# Nanobody variants against a Bacillales replication-relaxation protein

## The starting design

The starting design was a 116-residue nanobody (VHH) directed at a replication-relaxation protein from Bacillales, possibly a single domain of it.

Target: MRSKISRMERQEQILLSLERFNFLTRSHIQRLHRLGGDRNAQKVLRQMEAYLHSFREGYDTVYYLNKSGREMIGAKKQVKRTLQTTHNLMRVDFFFHMGCPPHWFNERKVEIGGKVCVIPDALFFKDKQYNFLEVDNRQTMAENKAKVHKYRKMFESGVFQNDKNFGYFPTLHIVTVNKSRMKRFREICDGLPFQVYLIDEIK

Starting nanobody: EVQLVESGGGLVQAGGSLRLFCAASGFTISSYEMAWLRQAPGKRREWVALILGNVIIDYADSVKDRFTISRDNAKNTVSLQMNSLKPEDTAIYFCARIDPSGNVLWGQGTQVTVSS

The two are predicted to dock like this:
């Protein structure tokens, strides 16, 4: 059911979601904000073009905030199109794959003894537990192995298992780009609570 | 009754320190994510700090290394130690409880004013 909100209110909500996720496609914005069909979503985004940068990626358009968009909502962080754009979009695709869980936080720091141990691409609550997400687009497998090693050290320390807010080690969800990497992740994550996904199967 | 009550706000000179407290009643804070947010006049409410368990602690970039969130489970309180305060930190500070479904319980807020 679509809520009845003003044009200005809807535009602000779209801008806030772009601040939250850095980049969203038209399809993402259409689904997240219930903009009906493709023509209406395109119309809404054209009415907002003064607030947005955009570029084509395949059959879809990717949006992010320009200076005016940031000023409209008081956002401080400037986002630029970089090699990390695809990584950000893969994270959004997984967010949708999980059903848009309301308790989802991008890049939440995990600290032990006052030191940052990992910064998961997301921390989220689903299926009665907290979960970690790591997105792999262009990282070397050596870099991926080193990152999984940090999770393994936390698992072996028992820091989550012994914490009253947890009592378990959060499942490590890994999104990757091909079956060869998927097989490698299954090998390096052996013994952890984990799941591995192909981006092409969850889009 | 389930509620959060903030205290410890006040007027402080730039460069000074202040400690805020959030007392919870009707529930146990150790079972929830707890957070501090703030709202300056004419601005939207913005996230400042959060704590979940002993391992998920995070801060907004604007307060990193200056503010410390902590929890006292015996007293059922969350606190925010604010050091090296700047006039830009002037705001009403709110304590929040966030449940796993994303529902938020807010306190009434406490005013912090930092003078030059």
């Amino acid at each position: 059911m679509r809520s009845k909100i003003s044009r200005m209110e809807r535009q602000e909500q779209i801008l806030l979601s772009l601040e939250r996720f850095n980049f969203l496609t038209r399809s993402h914005i259409q689904r997240l904000h219930r903009l009906g069909g493709d023509r209406n979503a395109q119309k809404v985004l054209r009415q907002m073009e003064a607030y947005l940068h955009s570029f084509r990626e395949g059959y879809d358009t990717v949006y992010y905030l320009n200076k005016s968009g940031r000023e409209m909502i008081g956002a401080k962080k400037q986002v630029k199109r970089t090699l990390q754009t695809t990584h950000n979009l893969m994270r959004v695709d997984f967010f949708f794959h999980m059903g848009c869980p309301p308790h989802w936080f991008n890049e939440r720091k995990v600290e032990i003894g006052g030191k940052v141990c990992v910064i998961p691409d997301a921390l989220f609550f689903k299926d009665k537990q907290y979960n970690f997400l790591e997105v792999d687009n262009r990282q070397t497998m050596a870099e991926n192995k080193a990152k999984v090693h940090k999770y393994r050290k936390m698992f072996e320390s028992g820091v989550f298992q012994n914490d009253k807010n947890f009592g378990y080690f959060p499942t490590l969800h890994i999104v990757t780009v091909n079956k060869s990497r998927m097989k490698r992740f299954r090998e390096i994550c052996d013994g952890l609570p984990f799941q591995v996904y192909l981006i092409d199967e969850i889009k | 009754e389930v509620q959060l009550v903030e205290s410890g706000g006040g007027l402080v000179q730039a460069g000074g320190s202040l400690r805020l407290f959030c007392a919870a009643s009707g529930f146990t804070i150790s079972s929830y994510e707890m957070a501090w947010l703030r709202q300056a006049p004419g601005k939207r409410r913005e996230w400042v700090a959060l704590i979940l368990g002993n391992v998920i602690i995070d801060y907004a970039d604007s307060v990193k290394d200056r503010f410390t969130i902590s929890r006292d489970n015996a007293k059922n309180t969350v606190s925010l130690q604010m050091n090296s305060l700047k006039p830009e930190d002037t705001a009403i500070y709110f304590c929040a409880r966030i449940d796993p479904s994303g529902n938020v319980l807010w306190g009434q807020g406490t005013q912090v004013t930092v003078s030059s």

All structures and binding outcomes here came from a predictive model rather than from measurement. Numbering runs sequentially along each chain, with no antibody scheme.

CDR2 made most of the contacts. Its Leu52, Val55 and Ile56 covered a largely hydrophobic target patch including Leu123, Tyr130, Val159, Phe160 and Phe166, while its Asp58 paired with target Lys109. CDR1 reached target His103, Arg108 and Asn165, and CDR3 met target His103 and Phe125. Framework Arg44 and Glu46 formed salt bridges with target Glu19 and Lys76.

Each variant was made from the best design so far, called the reference, and compared with it. All mutations were in the nanobody.

## CDR2 and its surroundings

The first variant was G53H/I57V. Gly53 had a backbone hydrogen bond to target Asn165, and Ile57 only grazed target Lys109 and Glu111. The pair was predicted to bind far worse and was dropped. The model could not place the nanobody with confidence. A histidine ring may have crowded a turn suited to glycine, but the two mutations could not be separated.

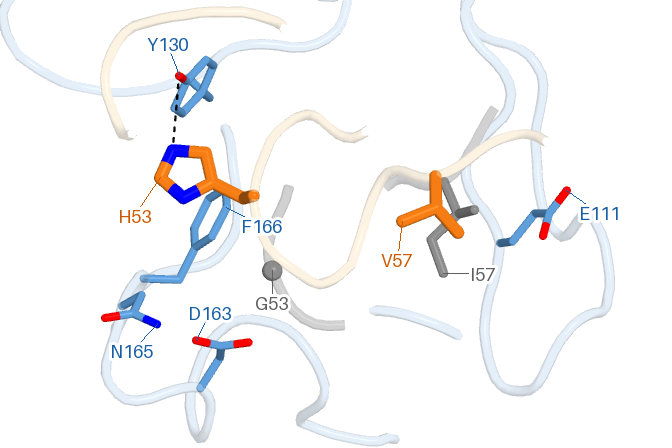
G53H/I57V near target Glu111 and Asn165, with old side chains in gray, new ones in orange and target residues in blue. Throughout, dashed lines are the polar contacts of just the one model drawn; only those that persist from model to model count as bonds in the text.

V55I/Y59F came next. Val55 shared a backbone-to-backbone hydrogen bond with target Glu111 and rested against target Val159 and Phe160, while Tyr59 brushed target Lys109. Predicted binding was about the same, so the reference stayed. Ile55 kept the valine's contacts and also reached target Asp163 and Phe166, Phe59 had no steady partner, and nanobody Arg71 gained a hydrogen bond to target Asn165. The patch seemed to have room for an extra carbon, though the added contacts brought no net gain.

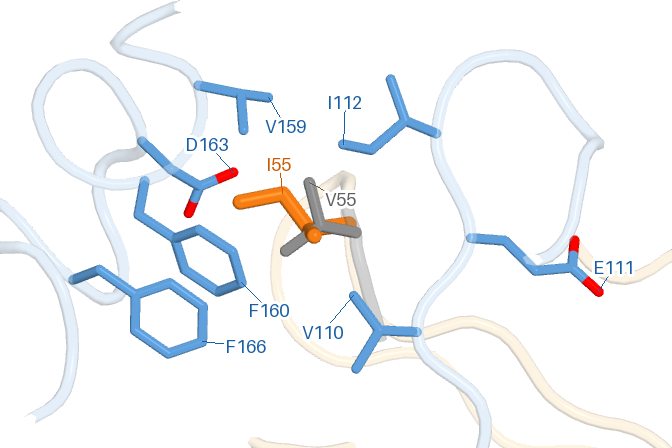
V55I with target Glu111, Val159, Phe160, Asp163 and Phe166.

L50Y replaced a leucine that lay against target Arg108. It was computed to be favorable and became the reference. Tyr50 lay against the same arginine, while nanobody Ile56 lost its contact with it. An aromatic ring can offer a cation–π interaction that leucine cannot, which may explain the gain.

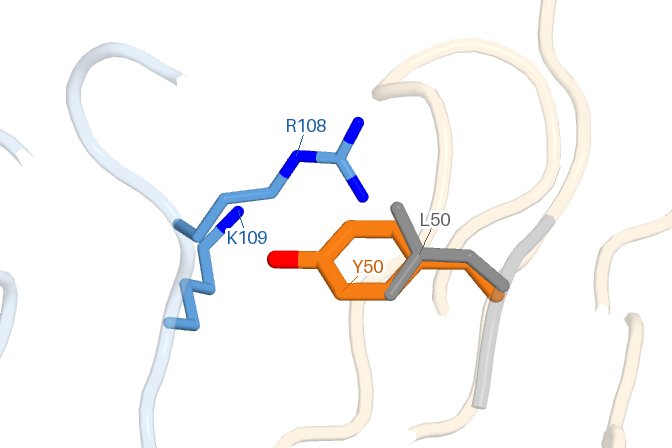
L50Y beside target Arg108 and Lys109.

E33S/G53K/I57R changed both CDR1 and CDR2. Glu33 touched and hydrogen-bonded to target His103, Gly53 had its backbone bond to target Asn165, and Ile57 sat lightly by target Lys109 and Glu111. The combination was expected to hurt badly and was discarded. No reliable pose emerged. Removing an acid and adding two bases near target Arg108 and Lys109 may have been repulsive, and the glycine had again been replaced.

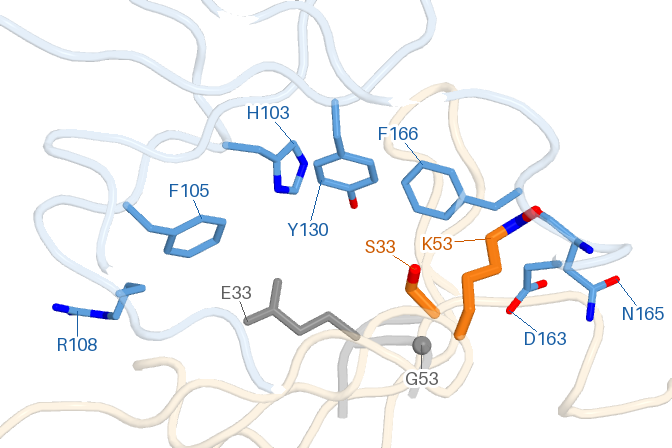
G53K and E33S with target His103, Arg108, Tyr130 and Asn165.

In N54R/I56D, the original Asn54 had a backbone hydrogen bond to target Asp163, and Ile56 nestled among target Leu123, Phe160 and Phe166. By the model, this variant was far less likely to bind, and it was set aside. Its position on the target was uncertain. Burying a carboxylate among hydrophobic side chains is costly, making Asp56 the likelier cause, although Arg54 may have contributed.

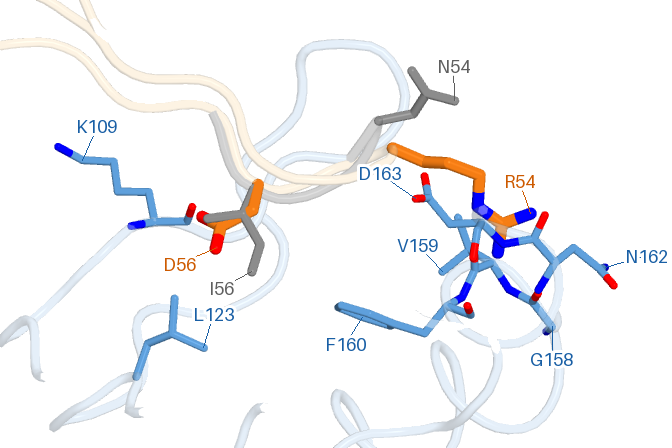
I56D and N54R, laid onto the earlier design's pose, with target Leu123, Phe160 and Asp163.

I57E/D58E put two glutamates side by side. Ile57 had only glancing contact with target Lys109 and Glu111, whereas Asp58 held that lysine through a salt bridge, close packing and a hydrogen bond to its backbone. The pair was computed to be strongly unfavorable and was not kept. The model settled on no dependable complex. Glu57 may have repelled target Glu111, and the longer Glu58 may have overshot the aspartate's bonding geometry.

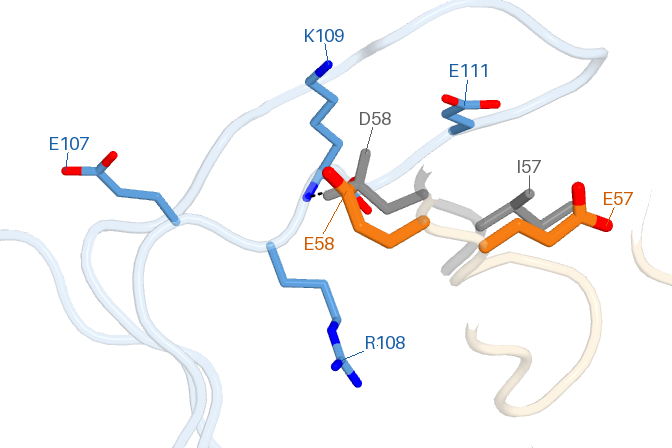
D58E and I57E near target Arg108, Lys109 and Glu111.

## CDR3 and the neighboring loops

S101E altered a CDR3 serine that just skimmed target Pro102. The change was computed to be neutral, leaving the reference as it was. Glu101 skimmed the same proline and found no charged partner, as might be expected at the edge of an interface.

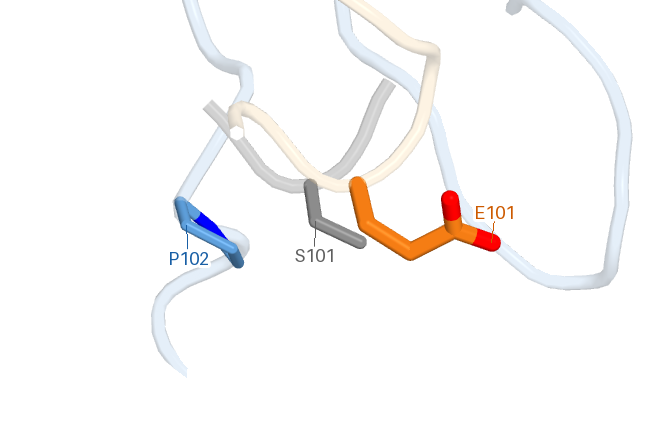
S101E next to target Pro102.

T28D/G102N followed. Thr28 in CDR1 had no steady target contact, and Gly102 in CDR3 made only faint contact with target His103. The variant was predicted to bind better, and both mutations were carried forward. Asp28 formed a salt bridge with target Lys164, while Asn102 settled against target Pro102 and hydrogen-bonded to target His103. Two nearly idle positions had found partners, and either or both could have supplied the gain.

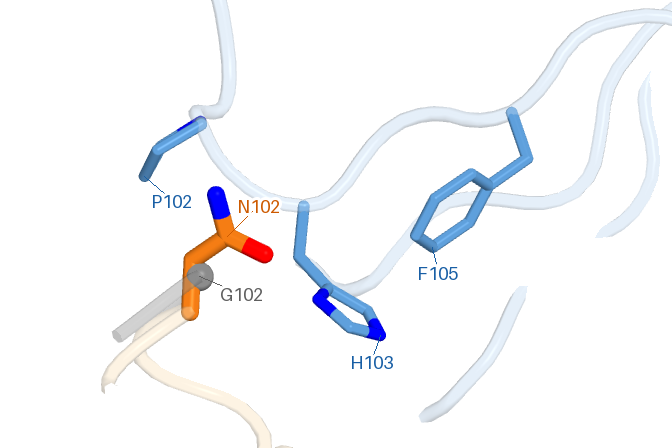
G102N with target Pro102, His103 and Phe105.

L52H/D99Y involved Leu52, which fitted against target Tyr130, Asn165 and Phe166, and Asp99, which by then only brushed target His103. The pair was expected to hurt severely and was dropped. There was no trustworthy pose to inspect. A polar imidazole may have been a poor substitute for leucine between aromatic rings, but the bulk of Tyr99 could also have been responsible.

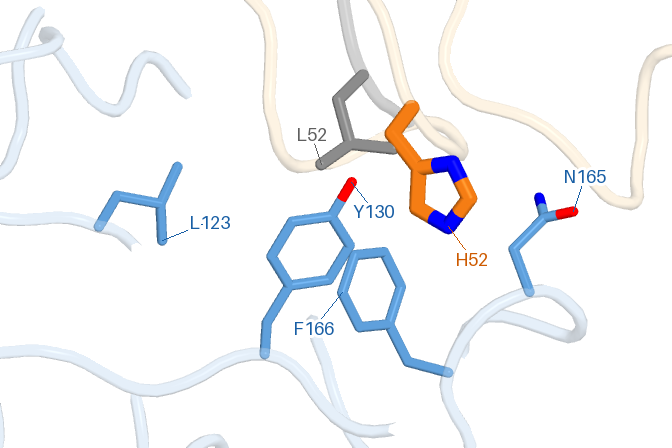
L52H among target Leu123, Tyr130, Asn165 and Phe166.

P100V exchanged the proline resting on target Phe125. The model rated this variant more likely to bind, and it became the reference. Val100 kept the phenylalanine contact. Nanobody Asp99 regained a backbone hydrogen bond to target His103, while nanobody Asn102 lost its own bond to that residue. Removing the proline's constraint may have let the loop settle more comfortably, since the contacts alone did not explain the gain.

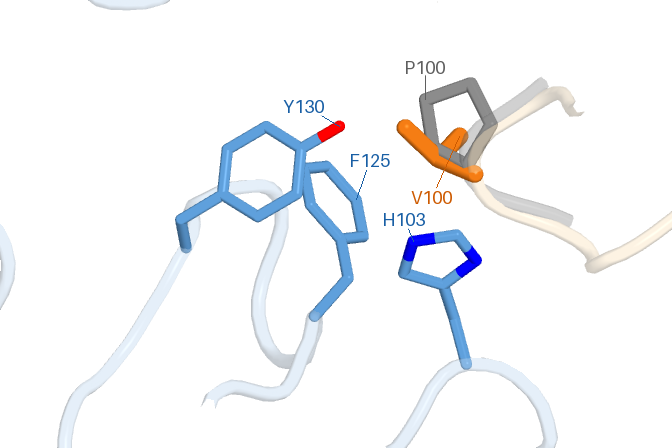
P100V with target His103, Phe125 and Tyr130.

## CDR2 along target Glu111

G53D/V55A returned to CDR2. Gly53 now lay lightly against target Asp163 and Asn165. Val55 had its backbone bond to target Glu111 and leaned on target Val159, Phe160 and Phe166. The variant was predicted to bind much worse and was discarded. Again the model gave no convincing placement. Alanine would cover less of the hydrophobic patch, and Asp53 would bring a side chain and a like charge near target Asp163. Every replacement of Gly53 had accompanied a large predicted loss, though none was tested alone.

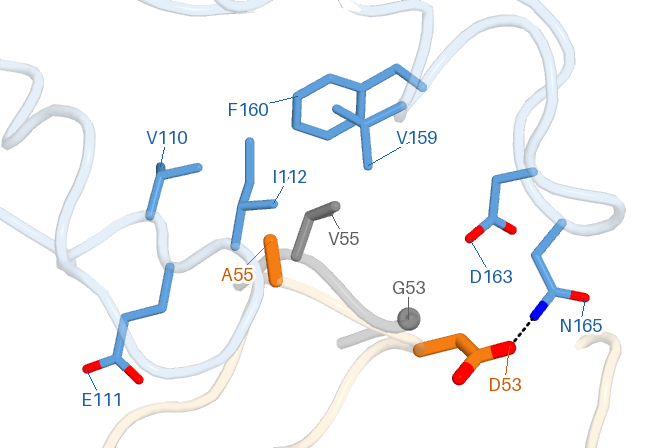
V55A and G53D with target Glu111, Val159, Phe160, Asp163 and Asn165.

I57Y was made where Ile57 now rested against target Glu111. It was expected neither to help nor to hurt, and was not adopted. Tyr57 made the same contact. This tolerance of a large ring suggested a fairly open position, so the earlier losses involving it may have come from the accompanying mutations or, for arginine and glutamate, from charge.

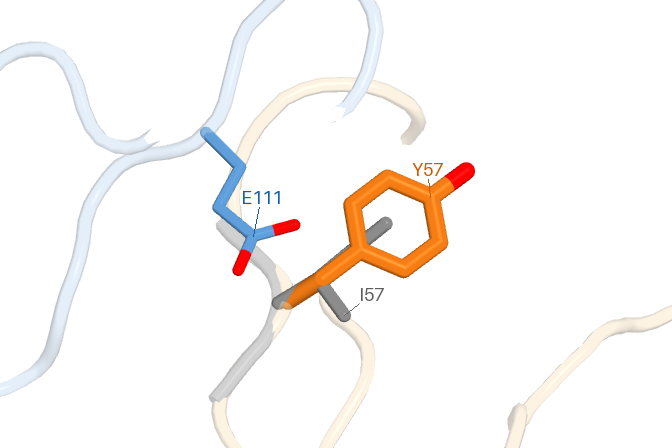
I57Y beside target Glu111.

D58S removed the aspartate that lay against target Arg108 and Lys109 and held the lysine by a salt bridge and a bond to its backbone. The variant was predicted to bind about as well, so Asp58 stayed. Ser58 instead touched and hydrogen-bonded to target Glu111. Nanobody Glu33 gave up contacts with target His103 and Tyr130 for a salt bridge with target Arg108, and nanobody Val55 reached target Ile112 and Asp163. These rearrangements apparently offset the lost lysine contacts.

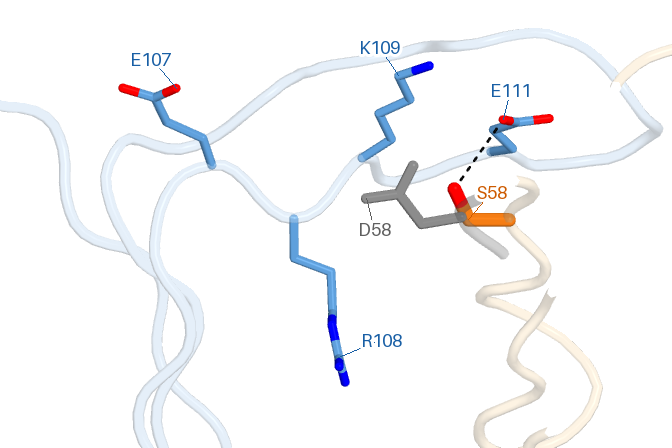
D58S with target Arg108, Lys109 and Glu111.

## Contacts across CDR3 and CDR2

V100T put a hydroxyl in place of one methyl of the valine lying on target Phe125. The model found it about equally likely to bind, and valine was retained. Thr100 kept the contact, while nanobody Arg38 came near the like charge of target Lys76. The shared branched shape seemed to matter more here than strict hydrophobicity.

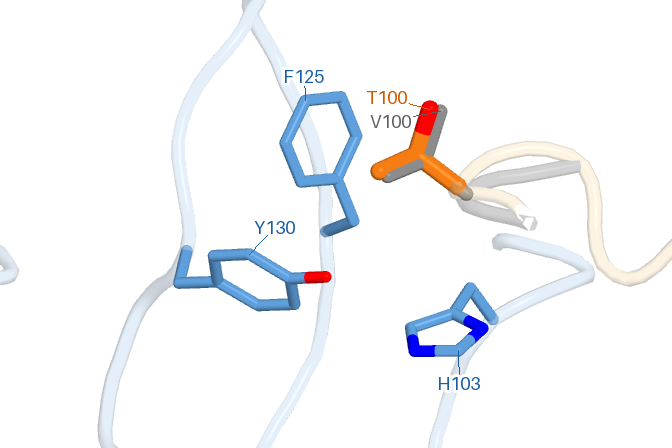
V100T with target His103, Phe125 and Tyr130.

I29L/I56V/Y59R changed Ile29, which had no steady partner, Ile56, which sat among target Leu123, Phe160 and Phe166, and Tyr59, which grazed target Lys109. Together they were expected to help, and all three entered the reference. Leu29 still had no steady contact, Val56 kept only target Leu123, and Arg59 formed a salt bridge with target Glu111. The new charge pair was the most plausible source of the gain, but no variant isolated it.

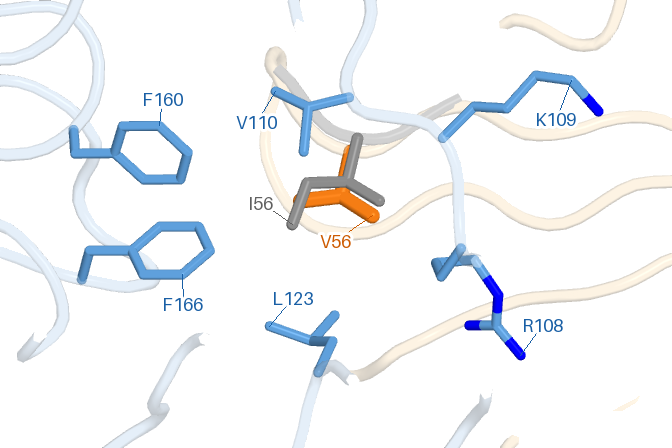
I56V with target Val110, Leu123, Phe160 and Phe166.

S101E was tried again on this reference, where Ser101 still only skimmed target Pro102. Predicted binding was essentially unchanged, and serine remained. Glu101 added no contacts, supporting the view that this side chain had little to do with the interface.

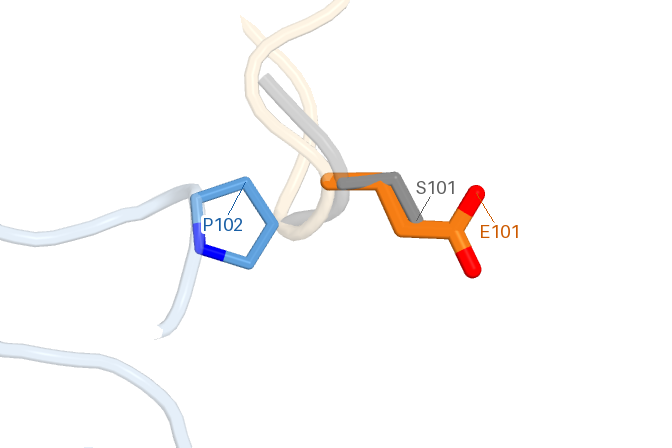
S101E alongside target Pro102.

D58E was then made alone. Asp58 lay against target Arg108 and Lys109, with its salt bridge and hydrogen bond to the lysine intact. The mutation was computed to be highly unfavorable and was dropped. Glu58 kept only the arginine contact. Nanobody Lys64 came close to the like-charged target Lys109, and nanobody Arg44 lost its salt bridge with target Glu19. Since serine had been tolerated, length seemed a likelier problem than charge, and it could also account for the I57E/D58E result.

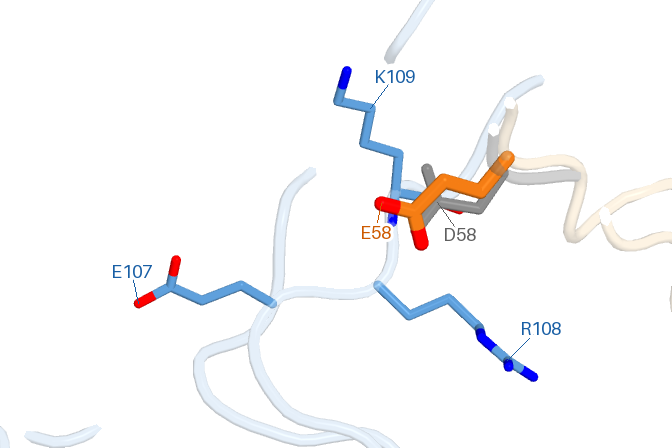
D58E near target Glu107, Arg108 and Lys109.

## The whole complex

The best design carried T28D/I29L/L50Y/I56V/Y59R/P100V/G102N. It was predicted to bind far better than the start, with a confidently modelled interface, although the salt bridge from Asp28 to target Lys164 was no longer among its contacts.

Final nanobody: EVQLVESGGGLVQAGGSLRLFCAASGFDLSSYEMAWLRQAPGKRREWVAYILGNVVIDRADSVKDRFTISRDNAKNTVSLQMNSLKPEDTAIYFCARIDVSNNVLWGQGTQVTVSS

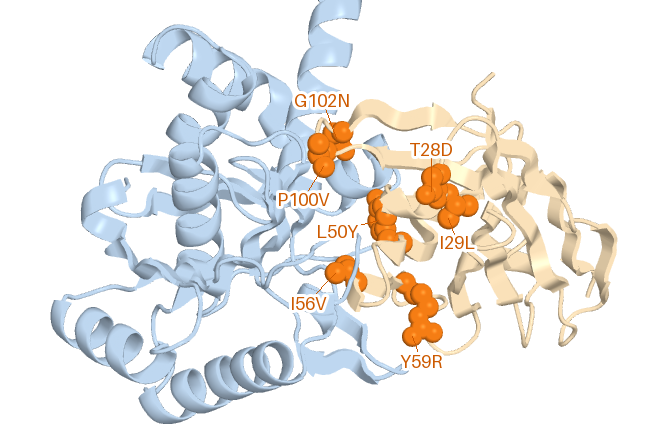
The final complex, with the target in pale blue, the nanobody in pale orange and side chains that differ from the start as orange spheres.

## What the target wants

The predictions favored a CDR2 with nonpolar side chains on the target's hydrophobic patch: Leu52 against target Tyr130 and Phe166, valine or isoleucine at 55 against target Val159 and Phe160, and either of those at 56 against target Leu123. Along the target's charged strand, they favored tyrosine at 50 on target Arg108 and a short aspartate or serine at 58. Arginine at 59, opposite target Glu111, was part of a favorable combination.

In CDR3, the predictions preferred valine or threonine at 100 on target Phe125, and Asn102 against target Pro102 belonged to another favorable combination. Nanobody Glu33 at target His103 and the framework salt bridges from Arg44 and Glu46 persisted in the final design. Position 101 accepted glutamate and position 57 accepted tyrosine, without predicted benefit.

The clearest thing to avoid was glutamate at 58. The predictions also argued against replacing Gly53, putting polar or charged groups at 52 or 56, shrinking 55 to alanine and placing a charge at 57, though each of these warnings rested on mutations made in combination.